# An antibody Fv against bacterial thioredoxin

The starting design is an antibody Fv whose heavy chain (HC) and light chain (LC) sit around the two-cysteine motif of a bacterial thioredoxin.

Target: MKVLNQDEIKNVMSSGSGIVYFGAPWCKDCKFAKPILEELEKAYLNINFYDVNVDDSEGVRDEYAIRHIPTIFYLKDGKEIYDRVVEPRSKSSIEEGIKKLM

Starting design: VH: EVQLVQSGAEVKKPGASVKVSCKASGYTFTKHFMHWVRQAPGQGLEWIGGINPKSGWTKYRQKFQGRVTMTADTSTSTVYMELSSLRSEDTAVYYCARGPNYSDEPDYDTGLDVWGQGTLVTVSS VL: DVQVTQSPSSLSASVGDRVTITCRSSQSLVDVDGTNYLSWYLHKPGKAPQLLIYEASTRASGVPDRFSGSGSGTDFTLTISSLQPEDFATYYCMQDFTNDDTFGQGTKVEIK

Modelled complex:
């Protein structure tokens, strides 16, 4: 997945399309979600998959109302077109939002 | 020597706030998550939340969401926990505890390996 | 949310006894790498808690060999092979698999 810096996060969240994954290395639930997203990236070649480390991204928690990680956004032209997925427990829960981006 | 030294006991009235400090020494402050745990009289240990001192990222137990704020001051290697809208059931000993190392080295989860001495907070009318 | 439940709530034992305490989780605590995110603590009145075991079975530094942890997934055990006078305390398991860490209710080990 493409790792975003602070400026890229603002651009993607305001006008970008695809999946935006918010996580951290210390996040144990992220050990489940991140490999699934990497697998899905290989399956959905026309969808952008973005990776944001919340420790390297100042103000992200408050600006996008992120209270738990992992959190997955589904964006089309900067708009959430599917409810964000928080702390997913299955591949199917992650994949449903991807189908809305197609 | 790794140490966590907490601020002294507090007596508060219902509806007030309390802020407990936890000063760390003997290790790299920004490489470890810091947790807060309490024990009310006659009760077990209860996790409140934690903070990554490097980024200020916090995680709180849902029951405390909206009443607790954790902050870190890297210049003094000190973590703070503030609990607002105090009730009598908030009477407890509050502990800070050092969590896992999050560095460029391979991470492993060591649990809560170093604890502060505890701070008694009494909420009474 | 993940719940962890200890058994028994209390027990009475004599010095030299083998003591077994169990911890059961409402969901699996093993990650994709095979690591179990369960730890065990000892707590005496007037003292801070002390870490005994982390990752289900790894003894923390300075913890005597009589303490051992076992189990995987949802069922975990703390064993004290020969109870010593200093081991009379309350014992807690804790999960930190999710972002919301959770302690068990505790097991008080009392002198018979």
């Amino acid at each position: 997945m493409k790792v975003l810096n602070q400026d890229e996060i603002k651009n993607v969240m305001s006008s970008g399309s695809g999946i935006v994954y918010f996580g951290a290395p210390w996040c144990k639930d992220c050990k489940f979600a991140k490999p699934i997203l990497e697998e899905l990236e290989k399956a959905y070649l026309n969808i952008n998959f973005y990776d944001v480390n919340v420790d390297d991204s100042e103000g992200v928690r408050d600006e996008y109302a992120i209270r738990h990680i992992p959190t997955i956004f589904y964006l089309k032209d900067g708009k959430e077109i599917y409810d964000r997925v928080v702390e997913p427990r299955s591949k199917s829960s992650i994949e449903e939002g991807i189908k809305k981006l197609m | 020597e790794v140490q966590l030294v907490q601020s002294g006991a507090e007596v508060k009235k219902p509806g007030a706030s309390v802020k407990v400090s936890c000063k760390a020494s003997g290790y790299t402050f920004t490489k470890h998550f810091m947790h807060w745990v309490r024990q009310a009289p006659g009760q077990g240990l209860e996790w409140i939340g934690g903070i990554n001192p490097k980024s200020g990222w916090t995680k709180y137990r849902q029951k405390f969401q909206g009443r607790v704020t954790m902050t870190a001051d890297t210049s003094t290697s000190t973590v703070y926990m503030e609990l607002s809208s105090l009730r009598s059931e908030d009477t407890a000993v509050y502990y800070c505890a050092r969590g896992p190392n999050y560095s460029d080295e391979p991470d492993y989860d060591t649990g809560l390996d170093v604890w502060g001495q505890g701070t008694l907070v009494t909420v009474s009318s | 949310d993940v719940q962890v439940t200890q058994s028994p709530s209390s027990l009475s034992a004599s010095v030299g006894d083998r003591v077994t305490i169990t911890c059961r989780s409402s969901q699996s605590l093993v990650d994709v790498d095979g690591t179990n995110y369960l730890s065990w603590y000892l707590h005496k009145p007037g003292k801070a808690p002390q870490l005994l075991i982390y990752e289900a079975s790894t003894r923390a530094s300075g913890v005597p060999d009589r303490f051992s942890g076992s189990g995987s997934g949802t069922d975990f055990t703390l064993t004290i092979s020969s109870l010593q006078p200093e081991d009379f305390a309350t014992y807690y398991c804790m999960q930190d698999f999710t972002n919301d860490d959770t302690f068990g209710q505790g097991t008080k080990v009392e002198i018979k």

Numbering is sequential along each chain. HC Phe33, Trp57 and Tyr102 surround target Trp26, while HC Asn52 and Ser55 hydrogen-bond to target Asp55. Salt bridges join HC Asp109 to target Lys28 and LC Asp31 to target Lys31. All structures and effects on binding are computed, not measured.

## Step 1: HC Trp57Leu, Tyr102Ser; LC Val32Ile, Thr98Met

These four replacements are modeled together and appear to impair binding. Beforehand, HC Trp57 lies against target Trp26, Val54, Arg61, Ile66 and Ile69, and HC Tyr102 against target Pro25 and Trp26. Shrinking the tryptophan may cost packing, but the variant cannot be placed reliably. The start remains the running best.

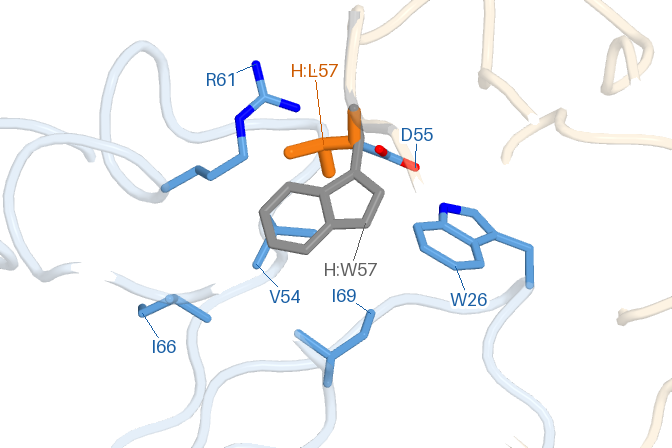
HC Trp57Leu is overlaid on the earlier pose near target Trp26 and Ile69, with the old side chain gray, the new orange and target residues blue. The close-ups each come from a single predicted structure, whose polar contacts are dashed; only those that persist from model to model count as bonds in the text.

## Step 2: HC Phe33Ile; LC Asp96Tyr

The computed verdict on this pair is reduced binding. Originally, HC Phe33 rests on target Trp26 and LC Asp96 grazes target Lys28. With no dependable structure for the variant, the cause is unresolved. Neither replacement is kept.

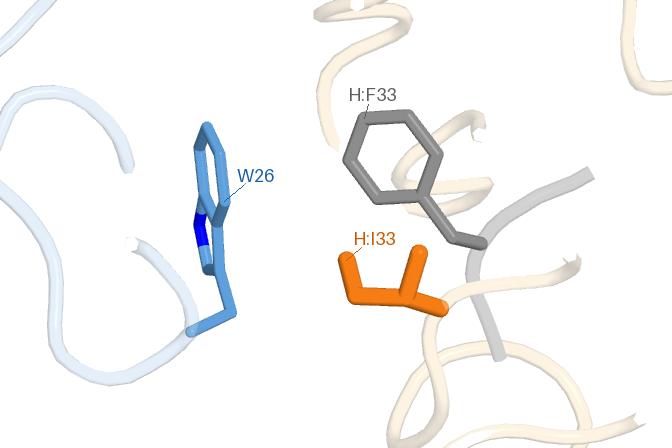
HC Phe33Ile is shown beside target Trp26.

## Step 3: LC Asp31Leu, Asn99Asp, Asp100Arg

The predicted effect of this trio on binding is favorable. LC Asn99 hydrogen-bonds to target Ile69 and Glu87, whereas aspartate engages the backbone of target Lys28 and Asp29, despite the latter's like charge. LC Arg100 and HC Lys59 both gain salt bridges to target Glu87. LC Leu31 trades the bridge to target Lys31 for packing.

Backbone bonding and new charge pairs plausibly outweigh the losses, though no replacement is isolated. This becomes the running best.

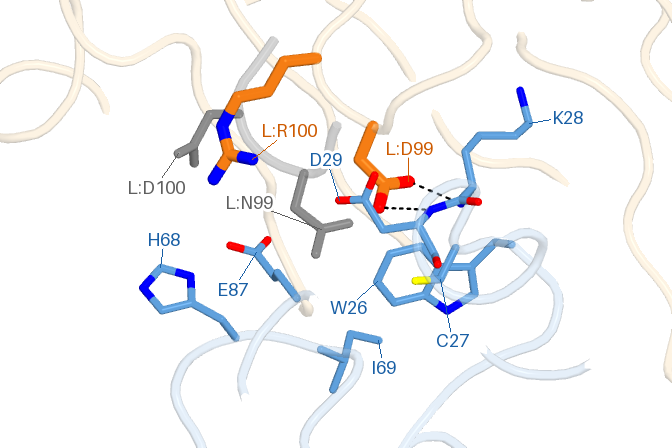
LC Asn99Asp and Asp100Arg are shown with target Lys28, Asp29, Ile69 and Glu87.

## Step 4: HC Ser55Arg

Modeled alone, HC Ser55Arg appears to enhance binding. Serine hydrogen-bonds to target Asp55; arginine bonds to the backbone of target Asp55 and Ser57 and lies against both. Its length and multiple donors probably suit these backbone carbonyls. It is carried forward.

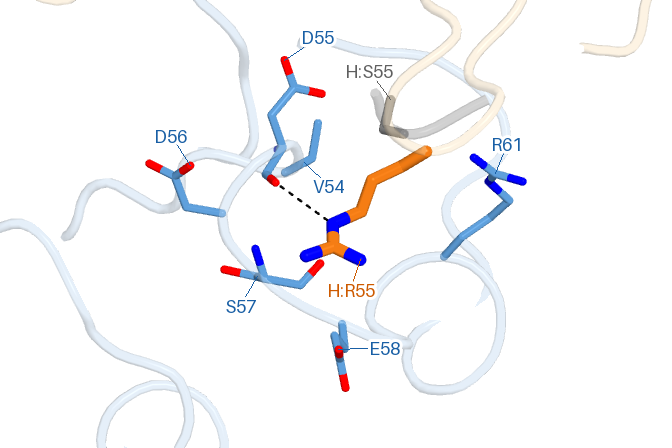
HC Ser55Arg is shown with target Asp55, Ser57 and Arg61.

## Step 5: HC Pro100Gly

The computed verdict on HC Pro100Gly is essentially unchanged binding. Neither residue holds a contact with the target, which may explain the tolerance for flexible glycine. The running best keeps proline.

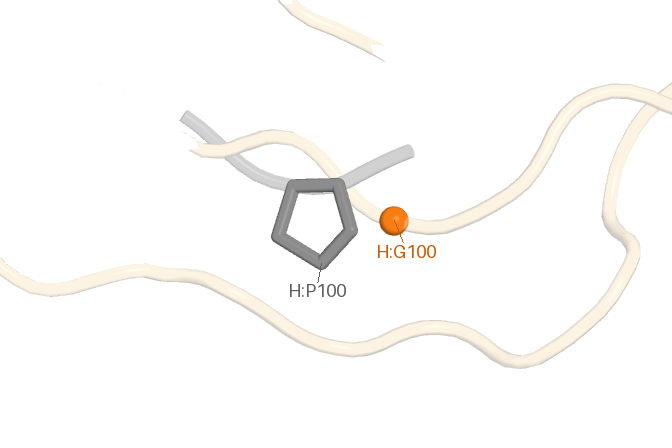
HC Pro100Gly is shown with no target residue close enough to draw.

## Step 6: HC Phe33Leu, Tyr108Asp

The predicted effect of this pair is strongly favorable. HC Leu33 meets target Trp26 as phenylalanine does, and HC position 108 has no lasting contact in either form. Leucine may fit the indole better, but the contacts do not explain so large a gain. Both join the running best.

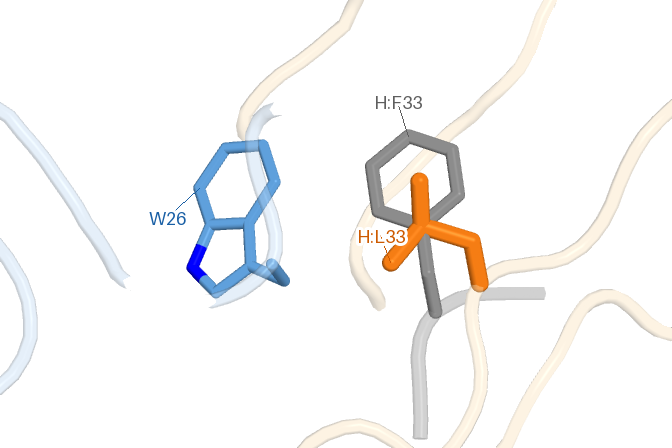
HC Phe33Leu is shown beside target Trp26.

## Step 7: HC Lys54His, Tyr102Ser, Pro106Ser; LC Val30Leu

In the model, these four replacements appear to enhance binding. HC His54 settles against target Asp55, which lysine only brushes, and HC Ser102 keeps tyrosine's contact with target Trp26 using less bulk. The other two positions make no sustained contact, suggesting without proving that the first two matter more. All four are carried forward.

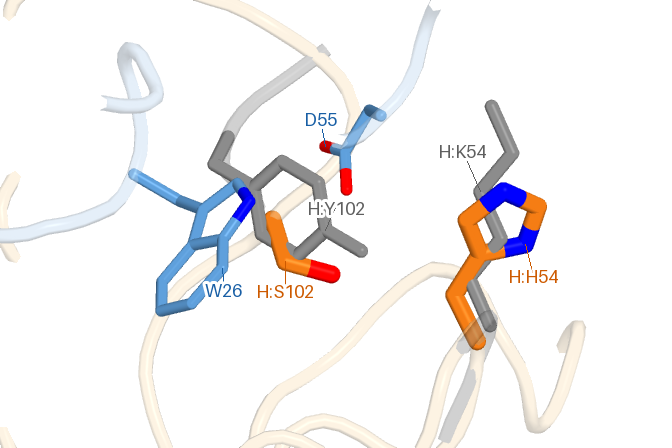
HC Tyr102Ser and Lys54His are shown with target Trp26 and Asp55.

## Step 8: HC Trp57Asp; LC Asp99Asn, Arg100Val

The computed verdict on this trio is greatly reduced binding. HC Asp57 gains a salt bridge to target Arg61, but approaches the like-charged target Asp55 and retains only target Trp26 among tryptophan's packing partners. LC Val100 loses the bridge to target Glu87, while LC Asn99 still makes hydrogen bonds. The new pairing seemingly cannot repay these losses, and the running best stands.

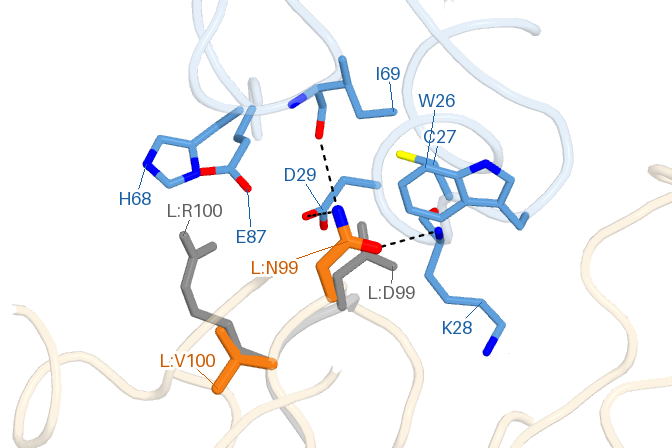
LC Asp99Asn and Arg100Val are shown with target Lys28, Asp29, Ile69 and Glu87.

## Step 9: HC Arg55Ser, Ser102Tyr, Asp104Glu; LC Leu31Asp

The predicted effect of this set is strongly unfavorable. LC Asp31 recovers its salt bridge to target Lys31, but LC Val32 leaves target Pro35. HC Ser55 still bonds to target Asp55, though without arginine's hold on that backbone, and HC Tyr102 returns bulk beside target Trp26. These reversions probably matter more than the non-contacting HC Glu104. None is kept.

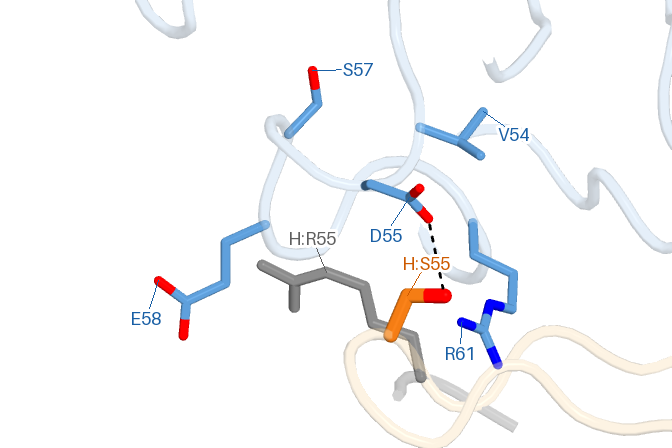
HC Arg55Ser is shown with target Asp55, Ser57 and Arg61.

## Step 10: HC Trp57Phe

Modeled alone, HC Trp57Phe appears to impair binding. Phenylalanine retains target Trp26, Val54, Arg61 and Ile69 but no longer reaches target Ile66 or His68. This patch seems to need the full breadth of an indole, and tryptophan stays.

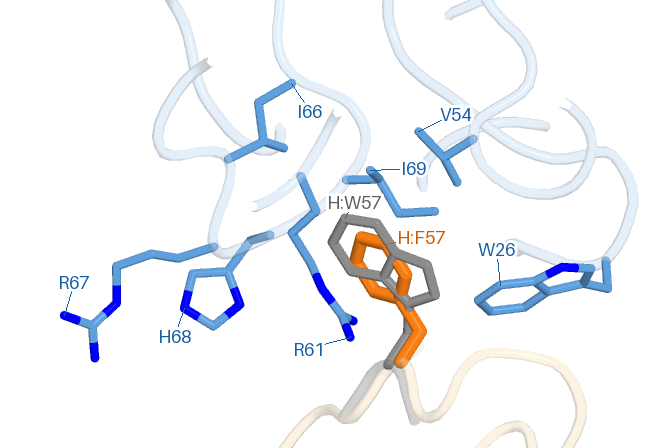
HC Trp57Phe is shown with target Trp26, Ile66, His68 and Ile69.

## Step 11: HC Gly56Glu

The computed verdict on HC Gly56Glu is roughly unchanged binding. A glancing contact with target Arg61 becomes a hydrogen bond through the glutamate's backbone, while HC Arg55 stops packing against target Asp55. The two effects may cancel. The running best keeps glycine.

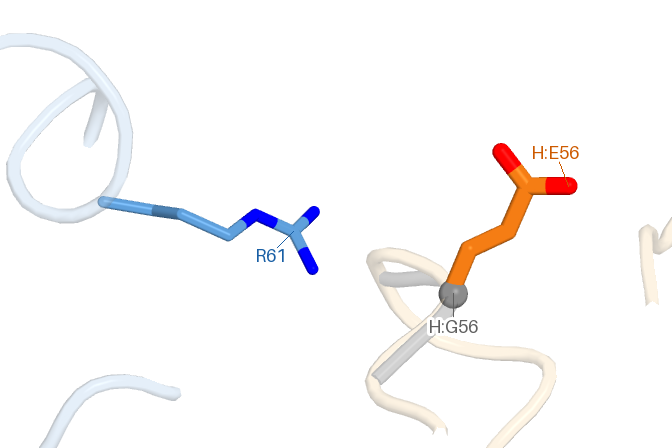
HC Gly56Glu is shown beside target Arg61.

## Step 12: HC Arg55Ser, Trp57Phe, Ser102Tyr, Glu105Asp

The predicted effect of these four is strongly unfavorable. HC Ser55 loses target Asp55, HC Phe57 loses target Val54 and Ile66, and HC Asp105 gives up a marginal contact with target Pro25. HC Tyr102 still meets target Trp26. The drop exceeds that for HC Trp57Phe alone, suggesting the other replacements add to it. The set is discarded.

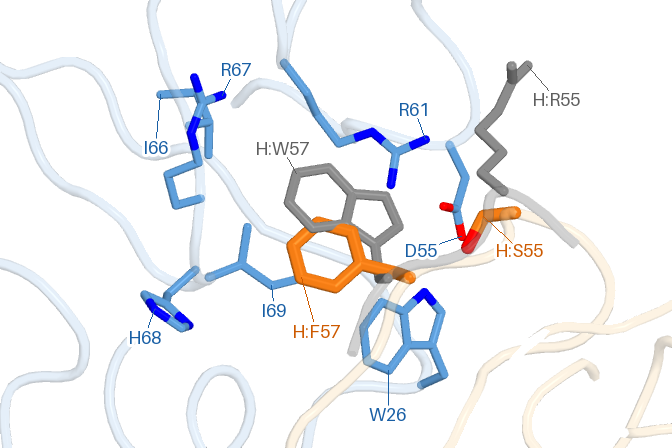
HC Trp57Phe and Arg55Ser are shown with target Trp26, Asp55, Arg61 and Ile66.

## Step 13: HC Asn52Gln, Trp57Phe, Ser102Tyr

This trio, as modeled, appears to impair binding severely. HC Gln52 stays against target Trp26 and adds a hydrogen bond to target Asp55, but HC Phe57 loses target Ile66, His68 and Ile69. Reduced coverage is a likely cause, perhaps compounded by bulky HC Tyr102 beside target Trp26. The running best is retained.

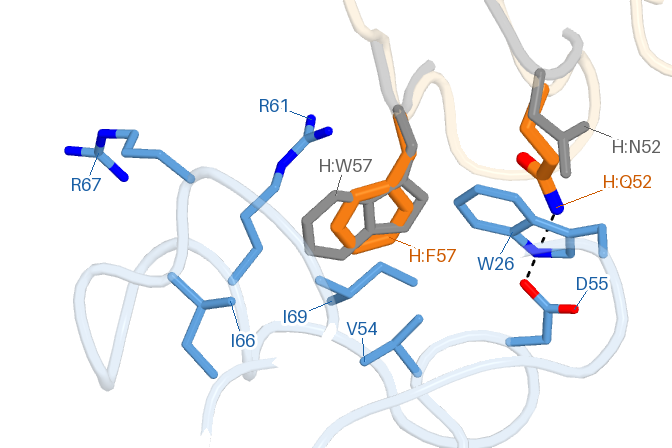
HC Trp57Phe and Asn52Gln are shown with target Trp26, Asp55, Ile66 and Ile69.

## Step 14: HC Ser102Met; LC Asp99Leu

The computed verdict on this pair is greatly reduced binding. Leucine's side chain cannot reproduce the hydrogen bonds from LC Asp99 to the backbone of target Lys28 and Asp29, and methionine enlarges a residue touching target Trp26. Either could contribute, but no trustworthy placement emerges to show how. Neither is kept.

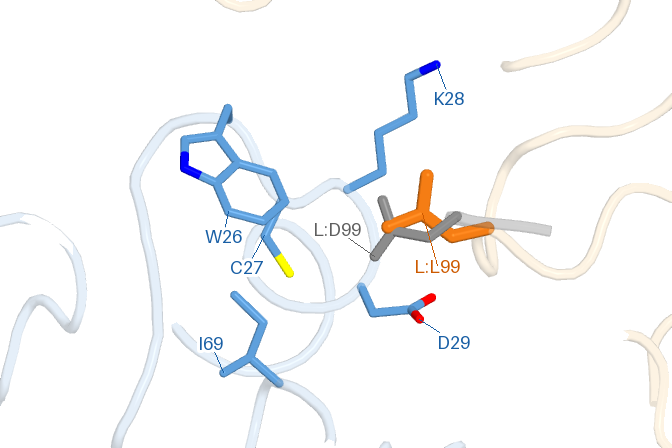
LC Asp99Leu is shown with target Cys27, Lys28 and Asp29.

## Step 15: HC Leu33Tyr; LC Phe97Gly, Asp99Ser

The predicted effect of these three is strongly unfavorable. LC Gly97 lacks the ring that rests on target Phe32, and LC Ser99 bonds to target Asp29 but releases the target backbone. HC Tyr33 gains a hydrogen bond to the backbone of target Trp26, yet HC Ser102, LC Leu31 and LC Val32 all lose their packing. These scattered losses probably dominate, and the running best stands.

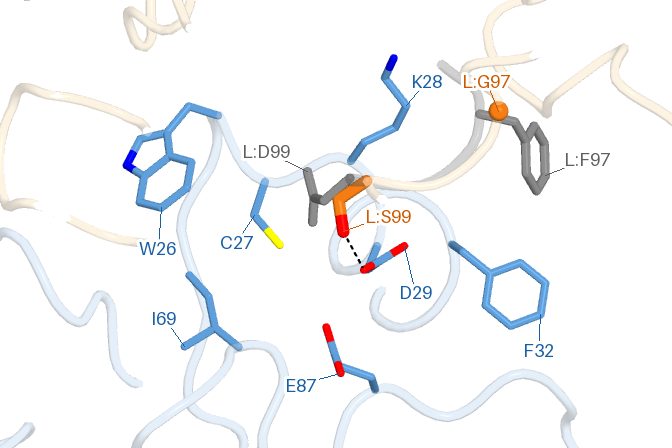
LC Asp99Ser and Phe97Gly are shown with target Lys28, Asp29 and Phe32.

## Step 16: HC Arg55Ser; LC Thr58Asn, Arg100Asp

Modeled together, these replacements appear to impair binding severely. LC Asp100 cannot pair with target Glu87, and HC Ser55 bonds to target Asp55 but not its backbone. LC position 58 makes no stable contact either way. Elsewhere, LC Asp96 loses its bonds to target Lys28 and HC Lys59 its bond to target Ile69. Removing both arginines is the likeliest cause, despite a few new contacts. None is kept.

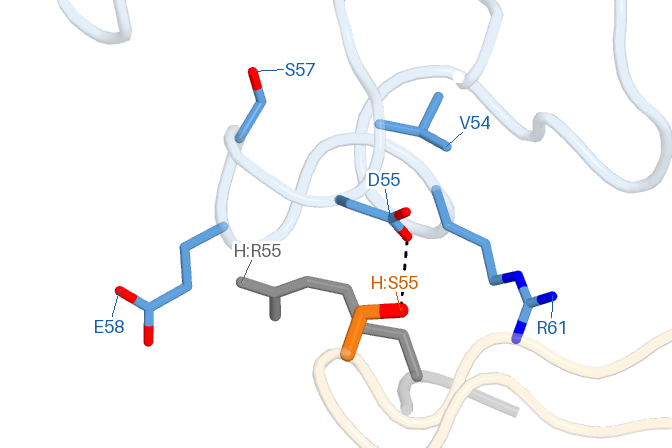
HC Arg55Ser is shown near target Asp55 and Arg61.

## The final design

The overall best is the design from step 7, which includes the replacements of steps 3, 4 and 6 and is predicted to bind far better than the start.

Final design: VH: EVQLVQSGAEVKKPGASVKVSCKASGYTFTKHLMHWVRQAPGQGLEWIGGINPHRGWTKYRQKFQGRVTMTADTSTSTVYMELSSLRSEDTAVYYCARGPNSSDESDDDTGLDVWGQGTLVTVSS VL: DVQVTQSPSSLSASVGDRVTITCRSSQSLLLVDGTNYLSWYLHKPGKAPQLLIYEASTRASGVPDRFSGSGSGTDFTLTISSLQPEDFATYYCMQDFTDRDTFGQGTKVEIK

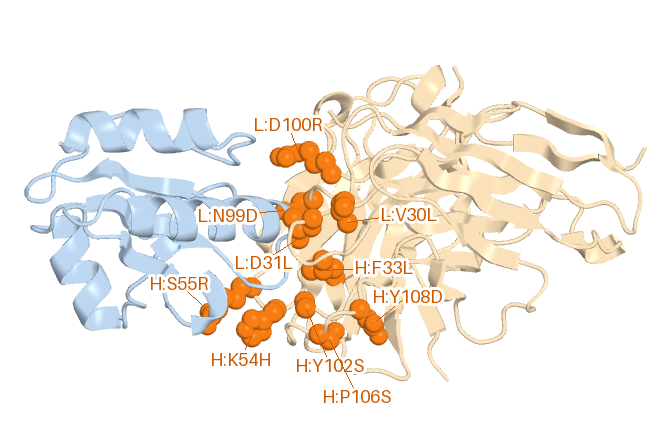
The final complex shows the target in pale blue, the binder in pale orange and side chains that differ from the start as orange spheres.

## What this target wants from a binder

The predictions favor tryptophan at HC 57, spanning target Trp26, Val54, Arg61, Ile66, His68 and Ile69, and arginine at HC 55, reaching the backbone of target Asp55. Single replacements support both preferences.

The remaining preferences rest on combined replacements. Target Trp26 seems best flanked by HC Leu33 and a small HC Ser102, with HC His54 against target Asp55. Aspartate at LC 99 supplies acceptors for the backbone of target Lys28 and Asp29. Positive LC Arg100 and HC Lys59 pair with target Glu87, while acidic LC Asp96 and HC Asp109 pair with target Lys28. Nonpolar LC Leu31, Val32 and Phe97 cover target Lys31, Pro35 and Phe32, respectively.

The predictions disfavor shrinking HC Trp57, along with combinations that remove either arginine, replace LC Asp99 or restore bulk at HC 33 or 102. An added salt bridge or hydrogen bond is not expected to improve binding here when packing and backbone bonds are lost with it.